Nanobody design against an Anaerobacillus FeS cluster biogenesis domain-containing protein

Target sequence: MVFEISQSAAEFYKNEFVLGNNEAVRLFVRGAEGFFIGVEKDLLEKESHIIEKNGVKFFITENDQWHFEGKTLDFDPKTESMILS

Starting nanobody, numbered sequentially: EVQLVESGGGLVQPGGSLRLSCAASGFTDDNYYDAWFRQAPGKEREGVSGIHDRMRLLYYADSVKGRFTISSDNAKNTVYLQMNSLRPEDTAVYYCARGLEDGFKDDGGDDETYWGKGTLVTVSS

Predicted complex (target, then binder):
């Protein structure tokens, strides 16, 4: 799987979460309607795609990977919002 | 007890604007996402826009980018959809939805998504 997280996006979520042992930042597709992403702290799943950036582990479970394939998560300072492109 | 109430729908000419509001009440969690969906007659419901202000997440369907703007006012517990440059194909019933953050779903966990009753937007000459 090809997926990138920018330094600025990783820095934002590093500051947003307090991660304990076995915890990481999960990226997922929201809800049963499945049209945009979510970000949350969760227990790290070994069978997921795991990315470490800026000292923070991120993961995407198998069912959600289709939405992230070939994309980059980046923070846009103009809108102060994440862009997945 | 929990409730989402949409308002602001109506009849408007092509090129016009409307602002939809979704007032939420009865929710106690402050970690949620809000979204607008729409359903035109004979079509499946589709996502239009979404927001999770705390996580800095915004979404727009390609068909509405540049014309629609989602925003939230947490003090009023209200989410807005500003719809500009409206087109006949934007005609639909618009639904507000709120989902609680479900970081505890570990078995196909229940997505507690709440839906409003919808507000009709008609774009016609």
């Amino acid at each position: 799987m090809v997926f990138e997280i920018s330094q600025s996006a990783a820095e934002f979520y590093k500051n947003e979460f307090v991660l304990g042992n076995n915890e990481a930042v999960r990226l997922f597709v929201r809800g049963a309607e499945g049209f945009f992403i979510g970000v949350e702290k969760d227990l790290l799943e070994k069978e997921s795609h795991i990315i470490e950036k800026n000292g923070v582990k991120f993961f995407i479970t198998e069912n959600d990977q289709w939405h992230f394939e070939g994309k980059t998560l980046d923070f846009d300072p103009k809108t102060e919002s994440m862009i997945l492109s | 007890e929990v409730q989402l109430v949409e308002s602001g729908g109506g009849l408007v000419q092509p090129g016009g604007s409307l602002r939809l509001s979704c007032a939420a009440s009865g929710f106690t969690d402050d970690n949620y996402y809000d979204a607008w969906f729409r359903q035109a007659p004979g079509k499946e419901r589709e996502g239009v826009s979404g927001i999770h202000d705390r996580m800095r997440l915004l979404y727009y369907a390609d068909s509405v980018k540049g014309r629609f703007t989602i925003s939230s006012d947490n003090a009023k517990n209200t989410v807005y959809l500003q719809m500009n440059s409206l087109r006949p194909e934007d005609t639909a019933v618009y639904y507000c939805a709120r989902g609680l953050e479900d970081g505890f779903k570990d078995d196909g966990g229940d997505d507690e998504t709440y839906w409003g009753k919808g507000t009709l937007v008609t774009v016609s000459s």

All structures and binding changes described here were predicted computationally, and none was measured in the lab.

Mutant 1. K105Y+T113V yielded a binder predicted to grip the target more firmly than the starting nanobody. In CDR3, K105 had formed a salt bridge with target E40 but sat near the positively charged target R26. Tyrosine gave up the bridge and lay against R26, plausibly replacing repulsion with packing. Binder F104 also reached target L43, while position 113 made no steady contact with either side chain. This became the parent sequence.

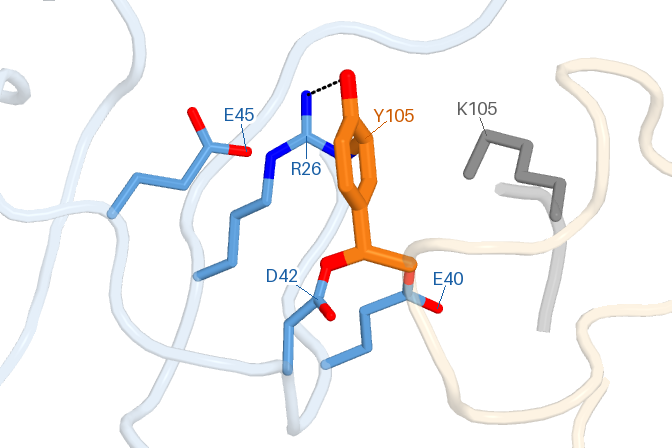
K105Y near target R26, E40, D42 and E45, with the old side chain in gray, the new one in orange and target residues in blue. Dashes in these pictures mark polar contacts in a single prediction; the text counts only contacts that most of the models share.

Mutant 2. R54I+Y59W+D106S, when placed in the parent sequence, shifted predicted binding unfavorably. In CDR2, isoleucine lost the salt bridge from R54 to target E16, while W59 rested on target F35 and F36 as tyrosine had. S106 in CDR3 only grazed target R26. The lost charge pair may have mattered, but no swap was isolated. The parent sequence was kept.

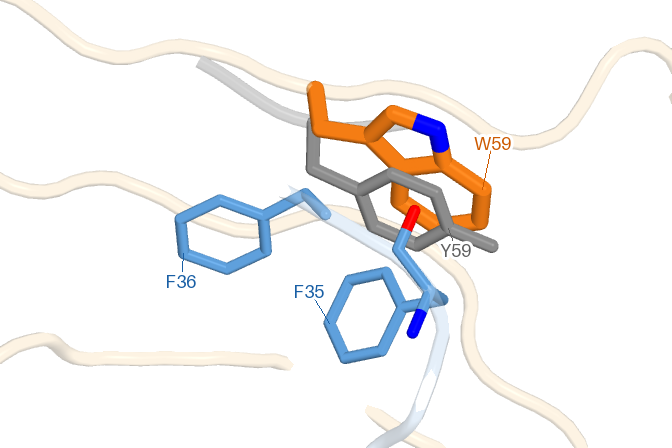
Y59W beside target F35 and F36.

Mutant 3. Following G99I, the modelled complex was less stable. This CDR3 glycine had made no steady contact, and isoleucine merely brushed target E33. Binder Y33 gained a hydrogen bond to that glutamate, but binder F104 lost target L43. The branched side chain may have disturbed the loop while adding little contact, and it was dropped.

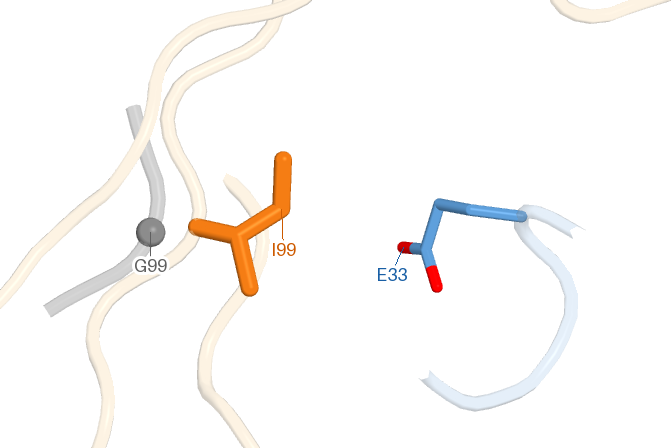
G99I beside target E33.

Mutant 4. Y33S+I51L+Y59F gave a binder predicted to hold the target much less firmly than the parent sequence. Y33 in CDR1 had lain against target R30 and F36, and serine reached neither. In CDR2, position 51 remained peripheral, and F59 kept target F35 and F36 while adding I37. The pose shifted, and binder E101 lost a salt bridge with target R30. Removing the ring at 33 was a plausible, unproven cause. The swaps were discarded.

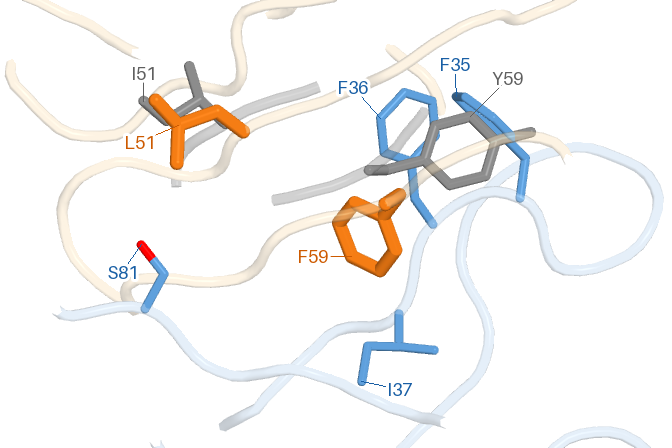
Y59F and I51L with target F35, F36, I37 and S81.

Mutant 5. R56H+G99I shifted predicted binding sharply for the worse. Histidine preserved the CDR2 arginine's contacts with target F12 and E80 and its backbone pairing with target M82. I99 now leaned on target F36, while binder L57 lost F36 and G38. Since G99I alone had cost less, histidine seemed to add to the penalty in this background, although its own contacts did not show why. Neither swap was kept.

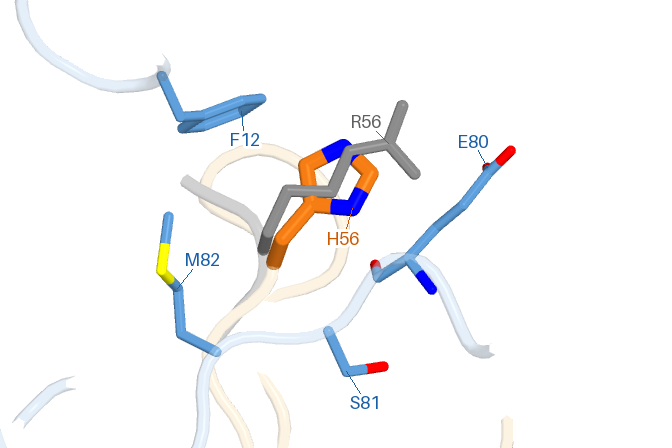
R56H among target F12, E80, S81 and M82.

Mutant 6. After H52Y, the predicted complex was more stable. The CDR2 histidine had only skimmed target R30 and F36, whereas tyrosine settled against R30 and G38. Glycine leaves room for a ring to approach the backbone, which may explain the gain. The pose shifted, bringing binder A35 and F37 onto target F36 and breaking the salt bridge between binder R54 and target E16. This became the parent sequence.

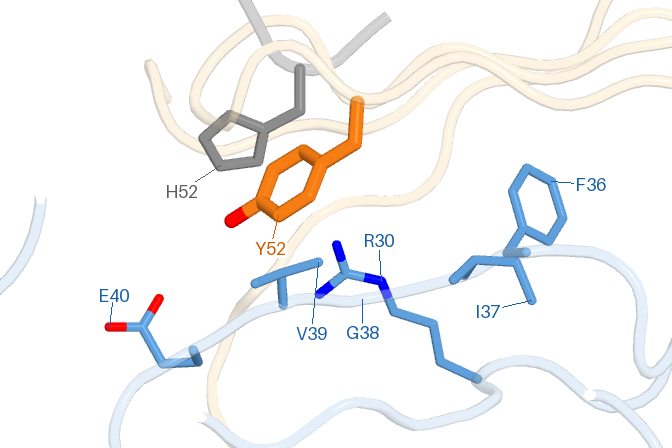
H52Y with target R30, F36, G38 and their neighbors.

Mutant 7. M55V+R56H+D106R produced a binder expected to grip the target more firmly than the parent sequence. D106 had made no steady contact, but arginine formed salt bridges with target D42 and E45. It also lay against target R26, despite their shared charge, with a backbone hydrogen bond. In CDR2, V55 kept target Y13 and V39 but lost E16 and F17. H56 retained target F12 and the M82 backbone pairing while losing hydrogen bonds to T79 and E80. Reaching the acidic patch was the likeliest benefit, though it was not tested alone. All three swaps entered the parent sequence.

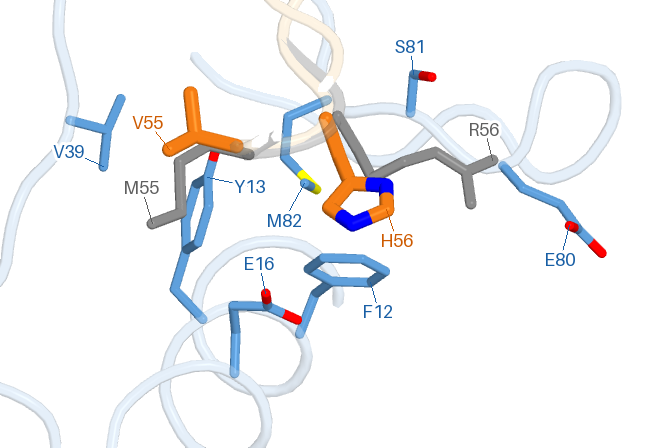
R56H and M55V with target F12, Y13, V39 and M82.

Mutant 8. Y59W, introduced into the parent sequence, moved predicted binding strongly in the unfavorable direction. Y59 had nestled among target F35, F36, I37 and L84 and hydrogen-bonded to the I37 backbone. Tryptophan retained only L84. Its larger ring apparently fitted this site poorly, and a new backbone pairing between binder Y60 and target L84 did not compensate. Tyrosine stayed.

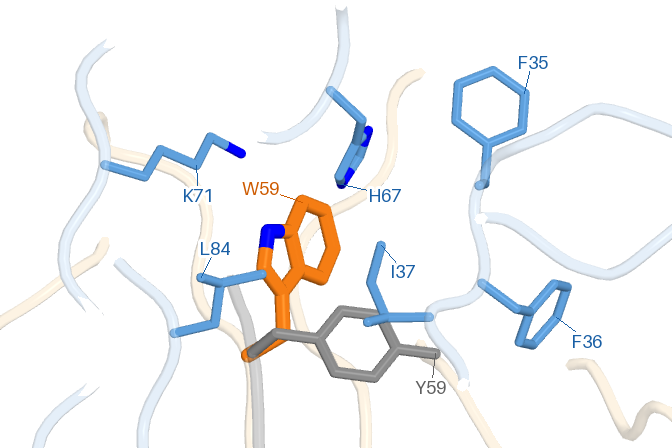
Y59W with target F35, F36, I37 and L84.

Mutant 9. Following Y33S+R106Y, the computed complex was less stable. S33 still touched target F36 but lost R30. Y106 made no steady contact, giving up arginine's hold on target R26, D42 and E45. Binder R54 also lost a salt bridge that it made with target E40 in the parent sequence. Either swap could have been responsible, and both were dropped.

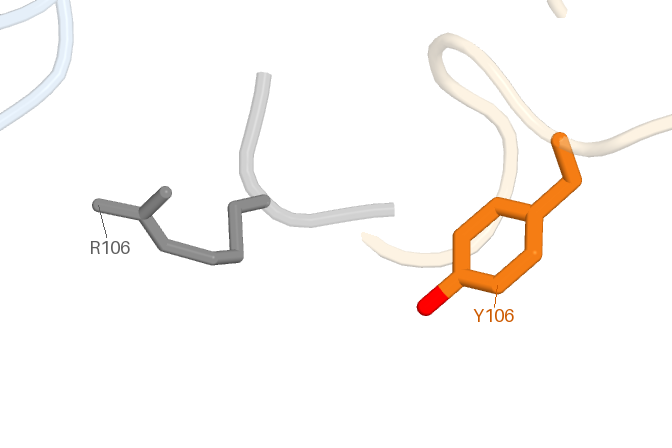
R106Y, with no target residue near enough to be drawn.

Mutant 10. R54V+R106I+G109R yielded a binder predicted to grip less firmly than the parent sequence. V54 could not maintain the salt bridge with target E40, and I106 rested against E40 instead of pairing with target D42 and E45. R109 in CDR3 only brushed target G31, as glycine had. Hydrophobic side chains seemed poor substitutes for arginines facing acidic residues, and the parent sequence was kept.

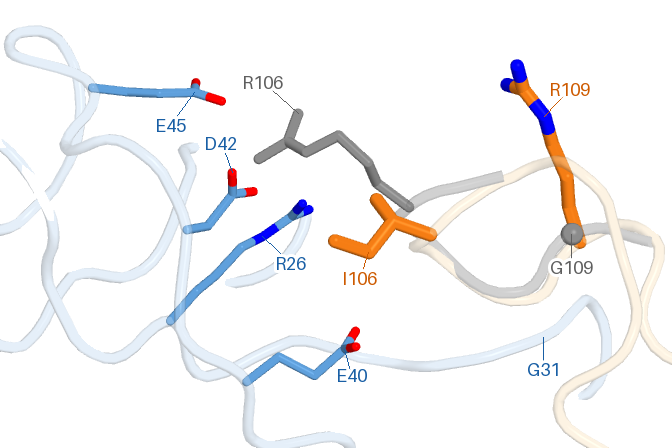
R106I and G109R with target R26, G31, E40, D42 and E45.

Mutant 11. Y33E+L57I, when placed in the parent sequence, caused a large unfavorable shift in predicted binding. Y33 had covered target R30 and F36, and L57 in CDR2 had rested on target I37 and M82. The mutant could not be placed reliably on the target, so its contacts were unknown. Putting a charge beside F36 or moving the branch point at 57 might have spoiled the fit. Both swaps were dropped.

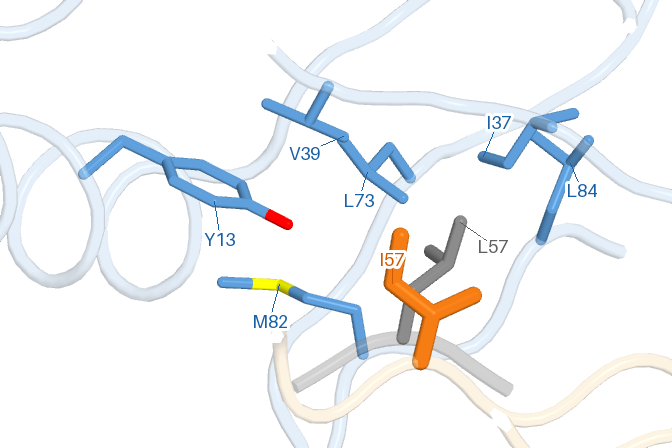
L57I with target I37, V39, M82 and L84, in an uncertain pose.

Mutant 12. With D107E+G109S+V113I, all in CDR3, the modelled complex was less stable. D107 had paired backbone to backbone with target G31, whereas glutamate hydrogen-bonded to target N63 instead. S109 stayed marginal, and I113 kept target F36 but lost valine's contact with E33. Binder R106 also lost its salt bridge to target E45, suggesting that these modest swaps repositioned the loop. The parent sequence was retained.

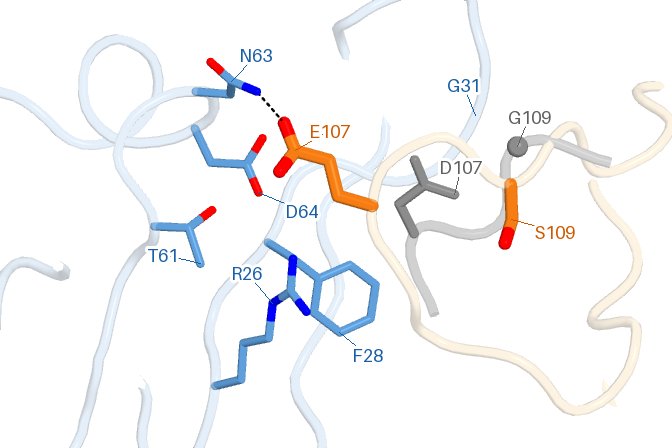
D107E and G109S with target R26, G31 and N63.

Mutant 13. L58F+G109Y gave a binder predicted to hold the target far less firmly than the parent sequence. In CDR2, F58 kept leucine's backbone pairing with target M82 and L84 and its contacts with S81 and I83, but lost T79. Y109 gained target V29, while binder V113 lost target E33. These small differences did not explain so large a drop. The swaps were discarded.

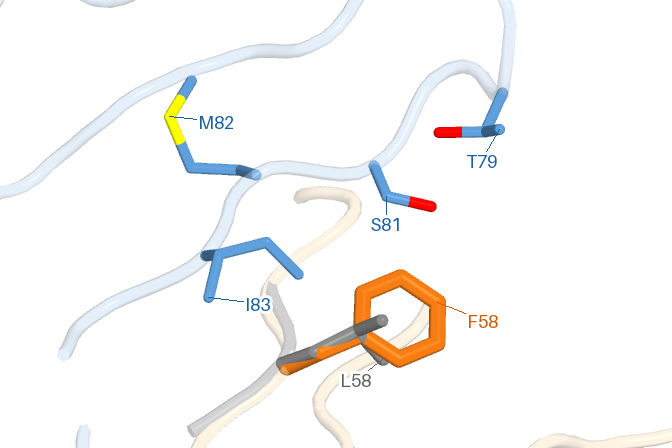
L58F with target T79, S81, M82 and I83.

Mutant 14. D34N+H56W+D111E shifted predicted binding strongly for the worse. N34 in CDR1 lost a faint contact with target F36. W56 kept target F12 and M82 and added E16, while E111 in CDR3 kept the salt bridge to target R30 and added G31. Elsewhere, binder Y52, R54 and Y59 lost target G38, E40 and F36, respectively. The larger side chains may have displaced CDR2, and none of the swaps was kept.

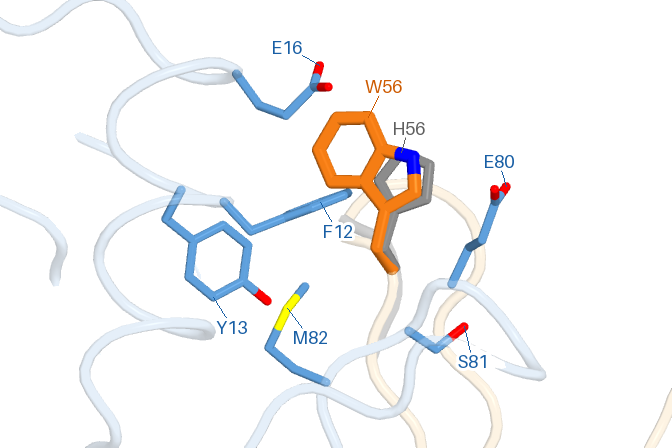
H56W with target F12, Y13, E16 and M82.

Mutant 15. Following H56R+E101A, the predicted complex was less stable. The restored arginine regained packing against target M82 and a hydrogen bond to the E80 backbone. In CDR3, alanine removed a negative charge near target E40 but gave up most of glutamate's contact with target R30. Binder R54 also lost its bridge to E40. These losses may have outweighed the gains, and the parent sequence was kept.

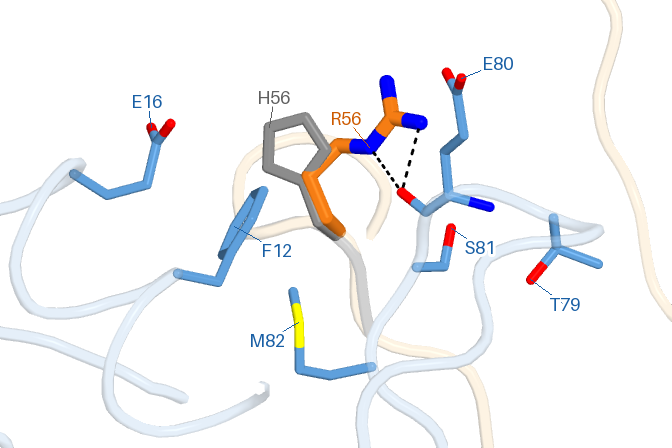
H56R with target F12, T79, E80 and M82.

Mutant 16. Y33P+Y52K yielded a binder expected to grip much less firmly than the parent sequence. P33 kept target F36 but lost R30, and K52 left target G38 and only grazed I37. Salt bridges from binder R54 to target E40 and from binder D111 to target R30 also disappeared. The two rings had probably helped seat the surrounding loops, and both were retained.

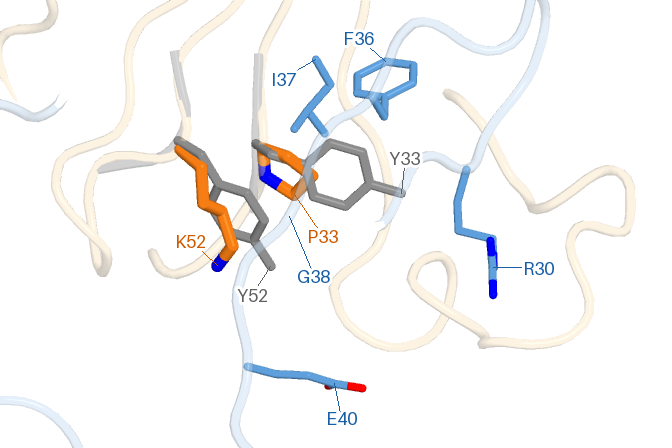
Y33P and Y52K with target R30, F36, I37 and G38.

The best design overall was mutant 7, which carried H52Y+M55V+R56H+K105Y+D106R+T113V. Its interface was modelled with confidence, and it was predicted to bind far better than the starting nanobody.

Final sequence: EVQLVESGGGLVQPGGSLRLSCAASGFTDDNYYDAWFRQAPGKEREGVSGIYDRVHLLYYADSVKGRFTISSDNAKNTVYLQMNSLRPEDTAVYYCARGLEDGFYRDGGDDEVYWGKGTLVTVSS

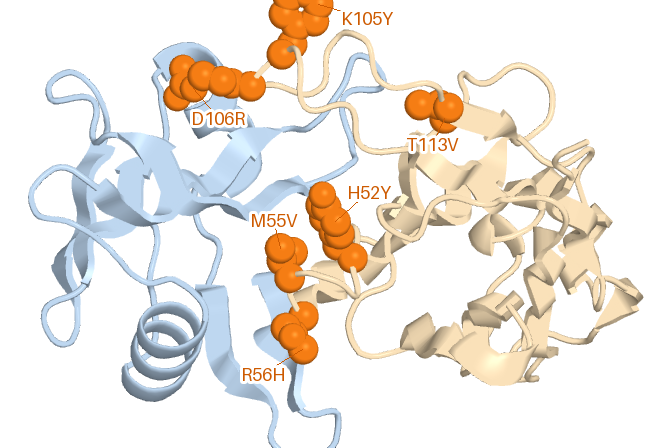
The final complex, with the target in pale blue, the binder in pale orange and side chains that differ from the start as orange spheres.

The predictions favored a binder that covered the target's F35 to V39 stretch with aromatic and aliphatic side chains. The clearest evidence, from single swaps, was for tyrosine over histidine at binder 52, against target G38, and tyrosine over tryptophan at binder 59, among target F35, F36, I37 and L84. Binder Y33, A35, F37 and V113 also gathered around target F36. Alongside them, binder H56 and L58 paired with the backbone of the target strand containing M82 and L84, with L57 resting on target I37 and M82.

Around this core, the predictions favored complementary charges: arginines at binder 54 and 106 for target E40, D42 and E45, and an acidic residue at binder 111 for target R30. They disfavored tryptophan at 59 and isoleucine in place of G99. Mutants that replaced Y33, removed either arginine, or put bulky rings at 56 or 58 also fared worse, although those swaps always came with others and their individual effects remained uncertain.